Side-chain swaps in a minibinder against an AsnC family regulator

The target is a transcriptional regulator of the AsnC family from Alphaproteobacteria, possibly just one domain of the full protein.

Target sequence: MQLDDTDRKLIVLLAQNARTPVSELGRRLGIARTTVQARIDRLVTNKVIAGFTIRKGEILKSAIRATVMICVEPNAGASVLSRLKTLAGIESVHTVSGRVDMIVEVSSPSTEALDFVLDQIGQASGVKSSESLIHLSTKIERSG

The starting design is a 68-residue minibinder: DSEEIERLIRYFERRAREEGSRLAELNARRLRKVRRALAAGDPHHQYRAERDPDGDLLVVFRYDRRRR

Co-folded model of the target and the binder:
Amino acid sequence: MQLDDTDRKLIVLLAQNARTPVSELGRRLGIARTTVQARIDRLVTNKVIAGFTIRKGEILKSAIRATVMICVEPNAGASVLSRLKTLAGIESVHTVSGRVDMIVEVSSPSTEALDFVLDQIGQASGVKSSESLIHLSTKIERSG
Amino acid sequence: DSEEIERLIRYFERRAREEGSRLAELNARRLRKVRRALAAGDPHHQYRAERDPDGDLLVVFRYDRRRR
Repeated sequence: MQLDDTDRKLIVLLAQNARTPVSELGRRLGIARTTVQARIDRLVTNKVIAGFTIRKGEILKSAIRATVMICVEPNAGASVLSRLKTLAGIESVHTVSGRVDMIVEVSSPSTEALDFVLDQIGQASGVKSSESLIHLSTKIERSG
Repeated sequence: DSEEIERLIRYFERRAREEGSRLAELNARRLRKVRRALAAGDPHHQYRAERDPDGDLLVVFRYDRRRR
């Protein structure tokens, strides 16, 4: 799909504030409201815009976080992943190159919840070893 | 080393109590699990004490089924 300059400007404005009214977008871009809506619909349909999300405020950010590095038994990757999908607080799982097989990002609302999830990861069938790196502080965080 | 783990537990319990530190509370909780595992002859629970670049004491926890 080809993006023109108007599409690019529209994406920038929506990235700054996805709740910008269509009428305001039309005014800023010099095009009709219906044209703005049609362009947004097309960008979403073609997966140029994969979706919309929110930035969490402080009331939602009181989580304790950890990164877990996992080594997995031969041929156990799918079953380990299936187990990880069942655990609360798993934000992402990456397969990686190097000395470990997977990296898991965990976020929990309490020390008890994080402790439980870390144990469940380490004790999951198919996991040979795990190493938990509990975050001390977040120095840089970007959303986007 | 049982003397080291006891000192670390006391350190983090004090920090959790005096500073309200959730990280210290978690470290103390997990170190108590390692202490129980060592007492039970379970070699799979391991830890390493380190200092981060800011000089804060931290603990890295490891679970390793490949150990006997």

The site comprises a target helix running from about Thr111 to Gln123, a strand from Lys128 to Ile134, and nearby residues such as Ile64 and Leu136. The binder lays its second helix against the target helix and pairs its second strand with the target strand. All structures and effects on binding described here are computed predictions, not measurements.

1. Mutant L26V+L58F is predicted to preserve target binding. Leu26, in the binder's second helix, rests against the target's Thr111, Leu114, Asp115 and Ile134, and the shorter valine keeps all but Asp115. On the binder's second strand, Phe58 covers target Leu136 as leucine does. Both positions remain hydrophobic, which probably explains the tolerance. With no gain, the starting design stays.

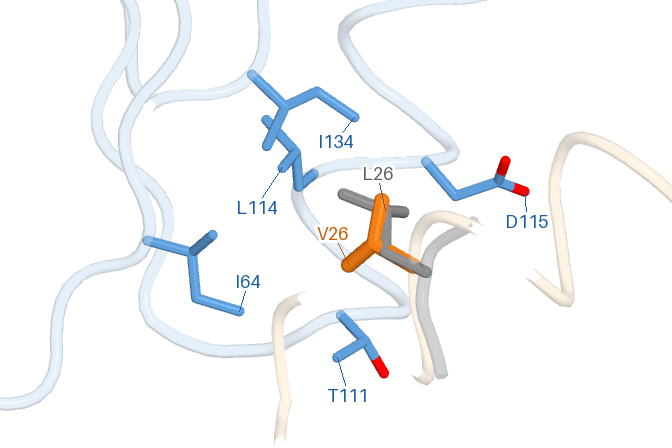
L26V beside target Ile64, Thr111, Leu114, Asp115 and Ile134, with the old side chain gray, the new one orange and target residues blue. In every panel, a dashed line is a polar contact in that particular model; only those that persist from model to model count as bonds in the text.

2. One would expect the R30F variant to bind the target far more weakly than the best design so far. Arg30, in the binder's second helix, forms salt bridges with target Asp115 and Asp119, hydrogen-bonds to the Asp115 backbone and leans on Leu118. Phenylalanine could offer nonpolar contact, but neither charge nor a hydrogen-bond donor, and the mutant has no reliable modelled placement. The acidic pair appears to need a positive partner here, so Arg30 is kept.

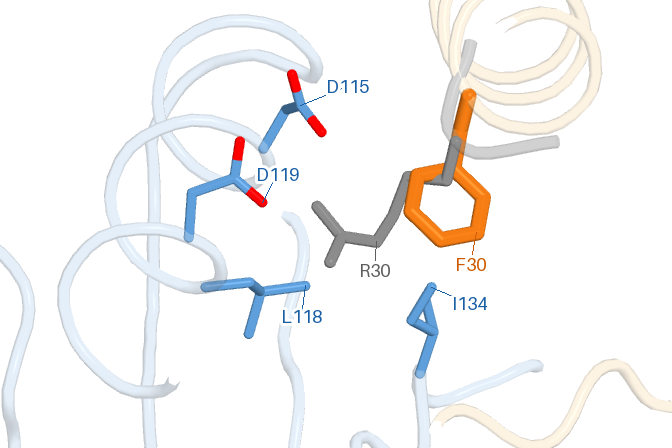
R30F laid onto the earlier design's pose, with target Asp115, Leu118, Asp119 and Ile134.

3. Under R48Y, the predicted affinity hardly moves. Arg48, on the binder's first strand, makes a salt bridge with target Glu131, which tyrosine replaces with a hydrogen bond. A neutral donor seems sufficient, perhaps because the binder's Arg62 also pairs with that glutamate. The swap is not carried forward.

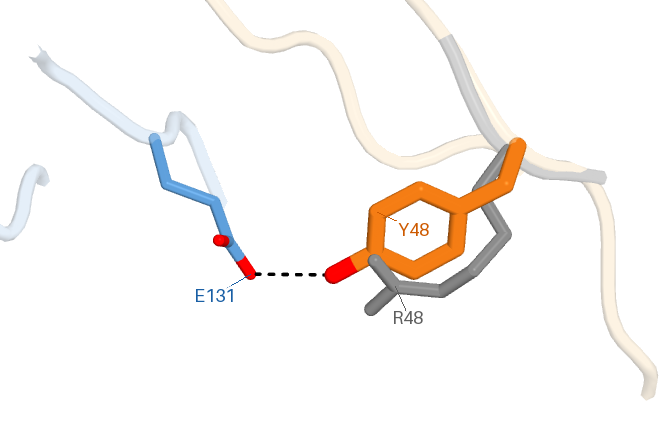
R48Y with target Glu131.

4. The R22M+R29F variant is predicted to bind the target worse. Both swaps lie in the binder's second helix. Arg22 hydrogen-bonds to the backbone of target Ser62 and Pro109 and touches Ile64, whereas methionine lies against Ala63, Ser110 and Thr111 without such bonds. Phe29 keeps contact with target Asp115 but gives up the arginine's salt bridge to Glu112. The binder's Glu25 also loses its hydrogen bond to target Thr111. These polar losses plausibly explain the decline, though neither swap can be singled out, and both are dropped.

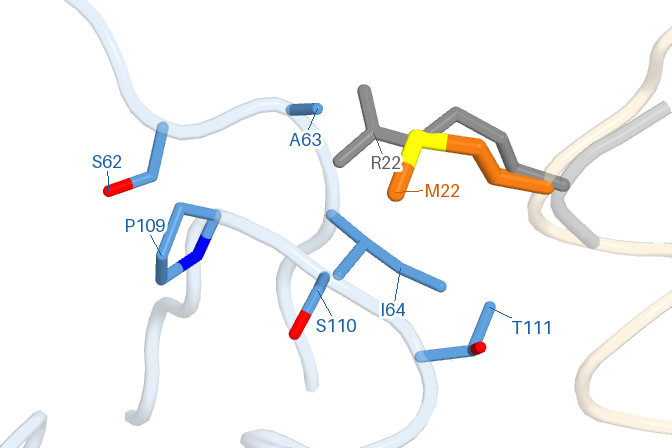
R22M among target Ser62, Ala63, Ile64, Pro109, Ser110 and Thr111.

5. With L23A, the modelled binder holds the target more firmly. Leu23, in the second helix, touches target Ile134 and Leu136, while alanine reaches only Leu136. Elsewhere, the binder's Arg62 gains close contact with target Glu131, and its Asp52 loses contact with Leu136. The contacts alone do not clearly explain the gain, but a smaller side chain may let the helix settle more comfortably. This mutant becomes the best design so far.

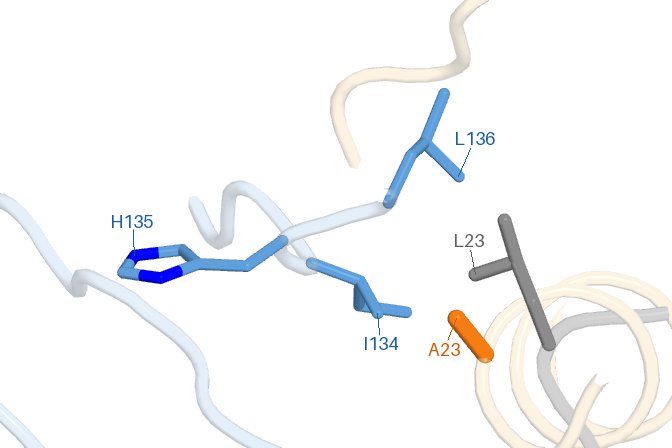
L23A next to target Ile134, His135 and Leu136.

6. With R22W+R30L, predicted binding comes out far weaker than for the best design so far. The binder gives up Arg22, with its hydrogen bond to the target's Pro109 backbone, and Arg30, with its salt bridges to Asp115 and Asp119. No dependable complex emerges, and neither swap is kept. Losing the charge at position 30 could be enough, judging by R30F, so the tryptophan's own effect is unknown.

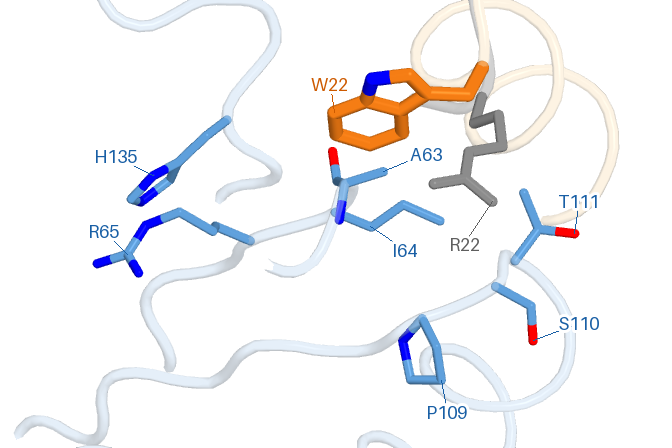
R22W with target residues including Ala63, Ile64, Pro109, Thr111 and His135.

7. Mutant R30F+L58G sharply diminishes predicted binding. Phenylalanine again removes the binder's salt bridges to target Asp115 and Asp119, while glycine removes the side chain covering target Leu136 and may loosen the binder's strand. The mutant's position on the target is uncertain, and it is discarded. Since R30F has a similar effect alone, this says little about position 58.

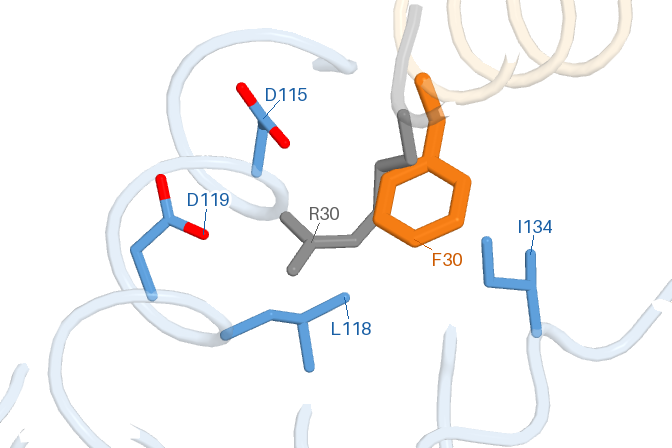
R30F superposed on the earlier design's pose, near target Asp115, Leu118, Asp119 and Ile134.

8. One would expect the A23G+Y63F variant to bind about as tightly as the best design so far. Binder Ala23 contacts target Leu136, while glycine only grazes that residue and its neighbors, suggesting that bulk is unnecessary here. On the second strand, Phe63 retains the tyrosine's contacts with target Gly122 and Gln123 and its backbone hydrogen bond to Ser130, so the hydroxyl looks dispensable. Neither swap is adopted.

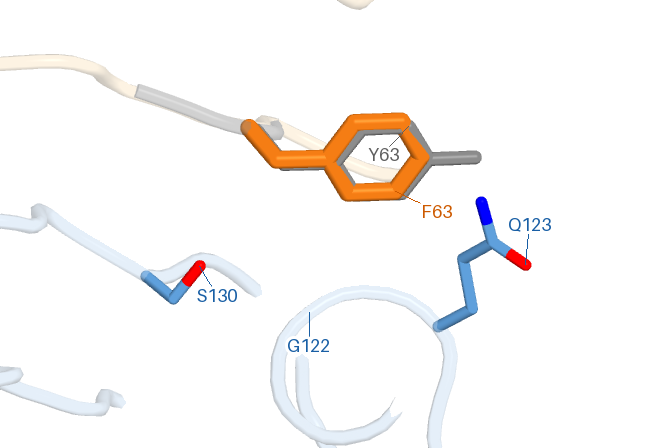
Y63F with target Gly122, Gln123 and Ser130.

9. Under L57A, the computed affinity stays about level. Leu57 sits on the binder's second strand but only brushes target Leu136, as does alanine. There is apparently little interface contact to lose by shortening it, and the design keeps its leucine.

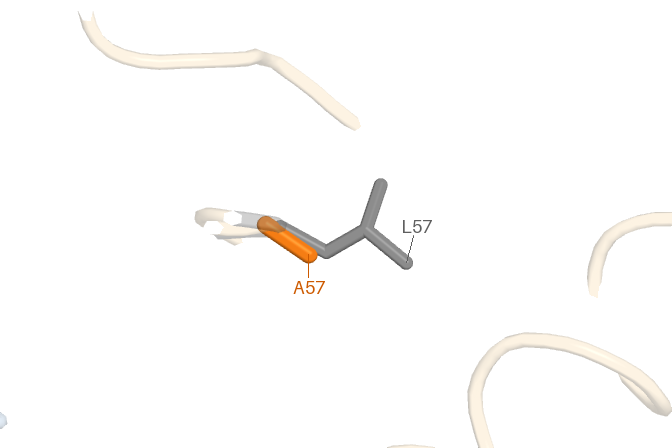
L57A, with no target residue near enough to be drawn.

10. The Y63W variant is predicted to bind the target about as well. Like tyrosine, tryptophan lies over target Gly122 and Gln123 and keeps the backbone bond to Ser130. Nearby, the binder's Arg65 loses its side-on contact with Gln123, while its Arg66 no longer sits close to the like-charged target Lys128. Position 63 seems to accept different aromatic rings without rewarding extra size, and Tyr63 stays.

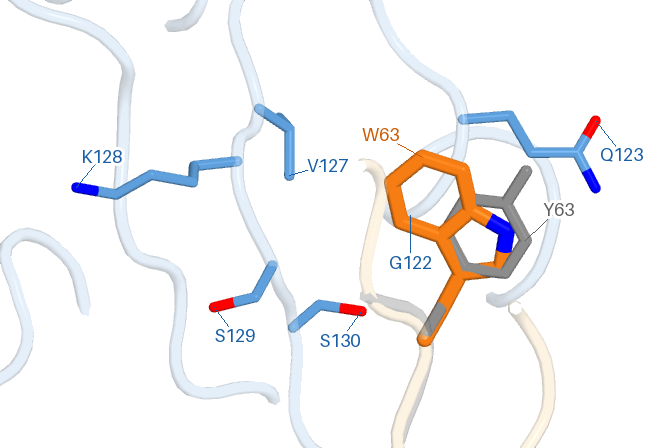
Y63W beside target Gly122, Gln123 and Val127 through Ser130.

11. With F61N, the binder is predicted to hold the target less firmly. Phe61, on the second strand, pairs with target Ser132 through its backbone and sets its ring against Ile134. Asparagine preserves the backbone bond but loses the Ile134 contact, and a new contact between binder Leu26 and target Ile64 does not make up for it. A small polar amide is probably poor cover for an isoleucine, so Phe61 is retained.

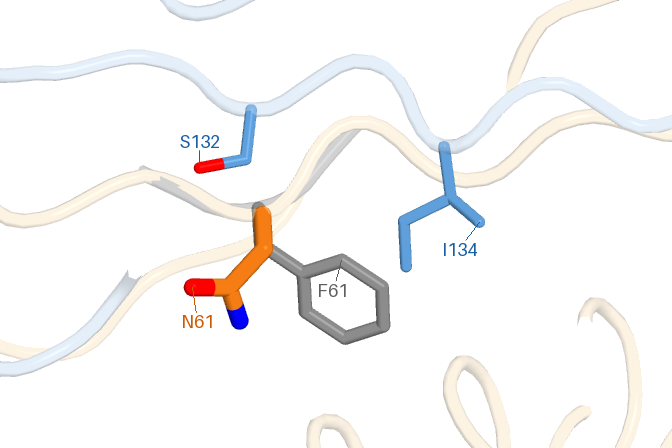
F61N with target Ser132 and Ile134.

12. With N27T, computed binding comes out about equal to the best design so far. Asn27, in the binder's second helix, touches target Ile134, which threonine scarcely reaches. Meanwhile, binder Arg29 gains contact with target Glu112, and binder Lys33 with Asp115. These shifts may cancel, or each may matter little. The swap is left behind.

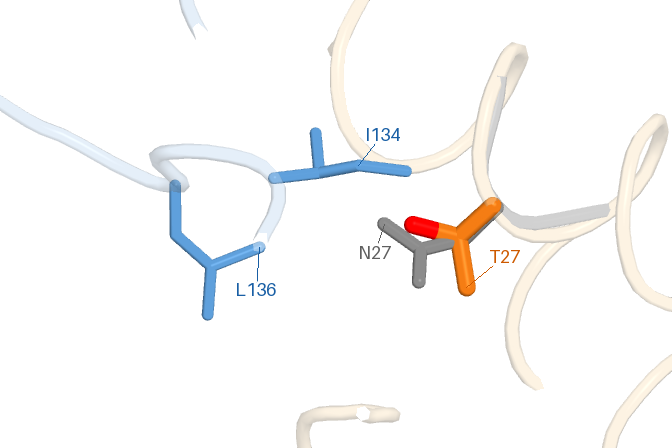
N27T near target Ile134 and Leu136.

13. Mutant H45S preserves binding in the prediction. Neither histidine nor serine at this position on the binder's first strand makes a lasting contact with the target, which fits the unchanged result. The best design so far still has His45.

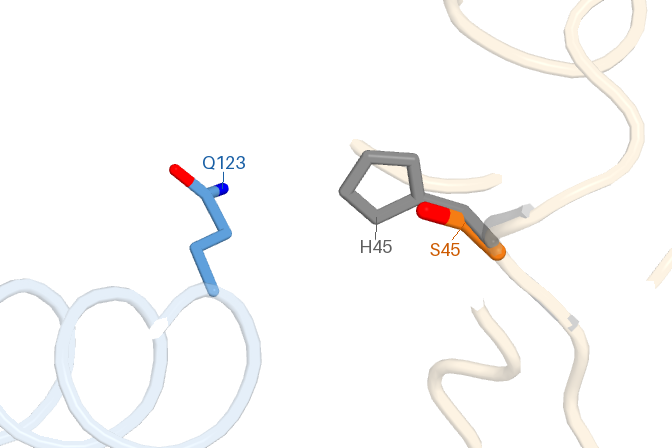
H45S with target Gln123.

14. One would expect the H45R+R65K variant to bind more tightly than the best design so far. Where binder His45 has no steady partner, the long, positive arginine reaches target Asp119 and forms a salt bridge. In the binder's tail, Lys65 reproduces the contacts of Arg65: it rests on target Gln123, hydrogen-bonds to the backbone of Gln123, Ala124 and Val127, and pairs backbone to backbone with Lys128. The new salt bridge is the likelier source of the gain, although neither swap is tested alone. Both are carried forward, joining L23A.

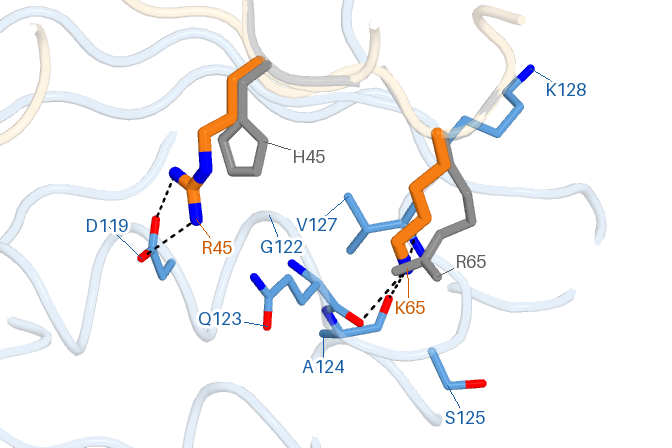
R65K and H45R with target residues including Asp119, Gln123, Ala124, Val127 and Lys128.

15. Under P53E+R66D, the predicted affinity shows no clear movement. Position 53, in a binder loop, has no steady target contact as either proline or glutamate. Arg66, in the tail, lies against target Lys128 despite their like charges. Aspartate removes that repulsion but hardly reaches the lysine, which may be why reversing the charge brings nothing. Neither swap is kept.

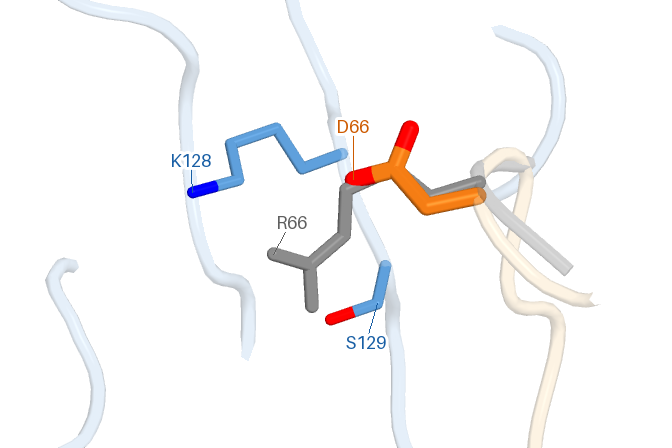
R66D beside target Lys128 and Ser129.

16. The R22F+R45H variant binds the target worse in the model. Phe22 keeps the arginine's contacts with target Ala63 and Ile64 and adds Thr111, but cannot hydrogen-bond to the Pro109 backbone. Restoring the binder's His45 removes a salt bridge to target Asp119. Either loss could account for the decline, and both arginines stay.

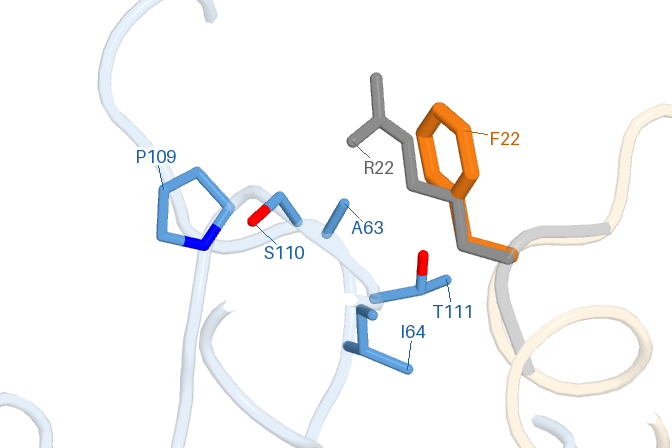
R22F among target Ala63, Ile64, Pro109, Ser110 and Thr111.

17. With K33E+K65I, the binder is predicted to hold the target far less firmly, and its placement becomes unreliable. Lys33, in the second helix, bridges target Asp115 and Asp119, so glutamate would put a negative charge beside two others. Isoleucine at binder position 65 cannot donate the lysine's side-chain hydrogen bonds to the target backbone around Gln123 and Ala124. Both are plausible causes, and the pair is discarded.

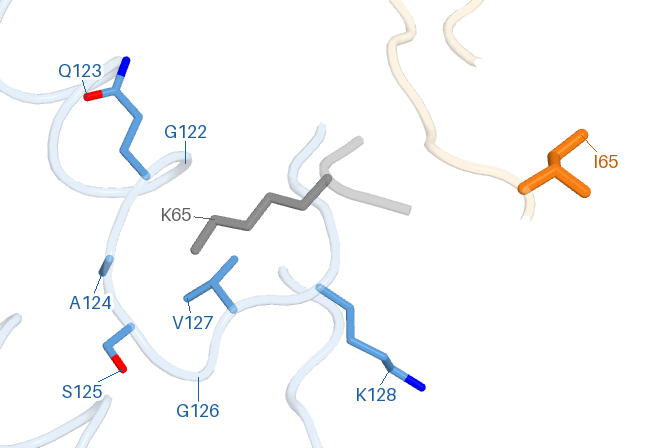
K65I laid onto the earlier design's pose, with target Gly122 through Lys128.

18. With K33A+R62K, predicted binding comes out far weaker than for the best design so far, with no trustworthy modelled complex. Alanine removes the salt bridges from binder Lys33 to target Asp115 and Asp119. On the second strand, lysine keeps the charge with which Arg62 engages target Glu131, but shortens its reach. Suspicion falls on position 33, since both mutants that remove its positive charge fare badly, though R62K may contribute. Neither swap is adopted.

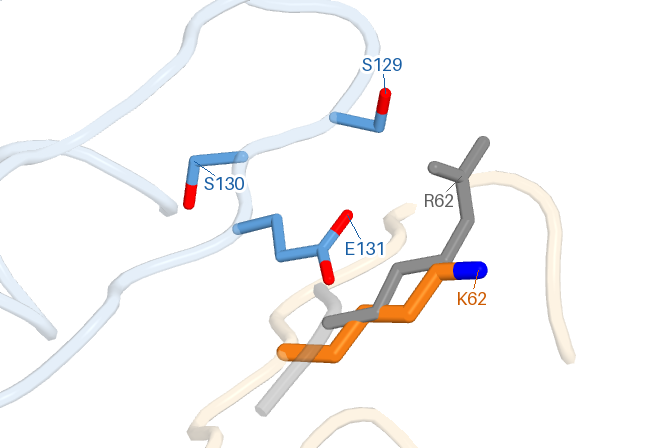
R62K with target Ser129, Ser130 and Glu131.

The overall best design is mutant 14, which carries L23A+H45R+R65K relative to the start. It is predicted to bind far better than the starting design, and its interface is modelled with confidence.

Final sequence: DSEEIERLIRYFERRAREEGSRAAELNARRLRKVRRALAAGDPHRQYRAERDPDGDLLVVFRYDKRRR

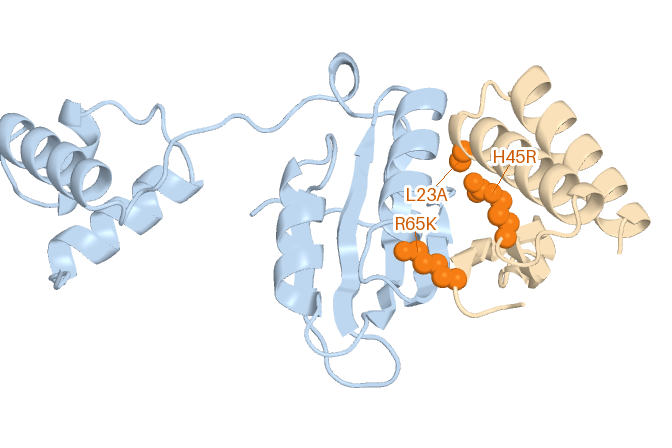
The final complex, with the target pale blue, the binder pale orange and the side chains that differ from the start shown as orange spheres.

Above all, the predictions favor positive charge facing the target's Asp115 and Asp119. Binder Arg30 has the most direct support, while the case for Lys33 and Arg45 comes from paired swaps. Hydrophobic replacements at position 30 are best avoided, as is neutralizing or reversing the charge at 33.

Along the target strand, the favored designs keep backbone pairing through binder positions 61, 63 and 65. They have a large hydrophobic side chain at 61 against target Ile134, an aromatic ring at 63 over Gly122 and Gln123, and lysine or arginine at 65 to bond with the target backbone. Target Glu131 is met by Arg62 and by either arginine or tyrosine at 48. A small polar residue at 61 weakens predicted binding even with the backbone bond intact.

Around the hydrophobic patch of target Leu114, Ile134 and Leu136, the predictions favor a small residue at binder position 23 and accept modest changes among nonpolar residues at 26 and 58. Arg22 is worth keeping for its backbone hydrogen bond, although its replacements all come with other swaps. The changes tried at 27, 53, 57 and 66 make little predicted difference.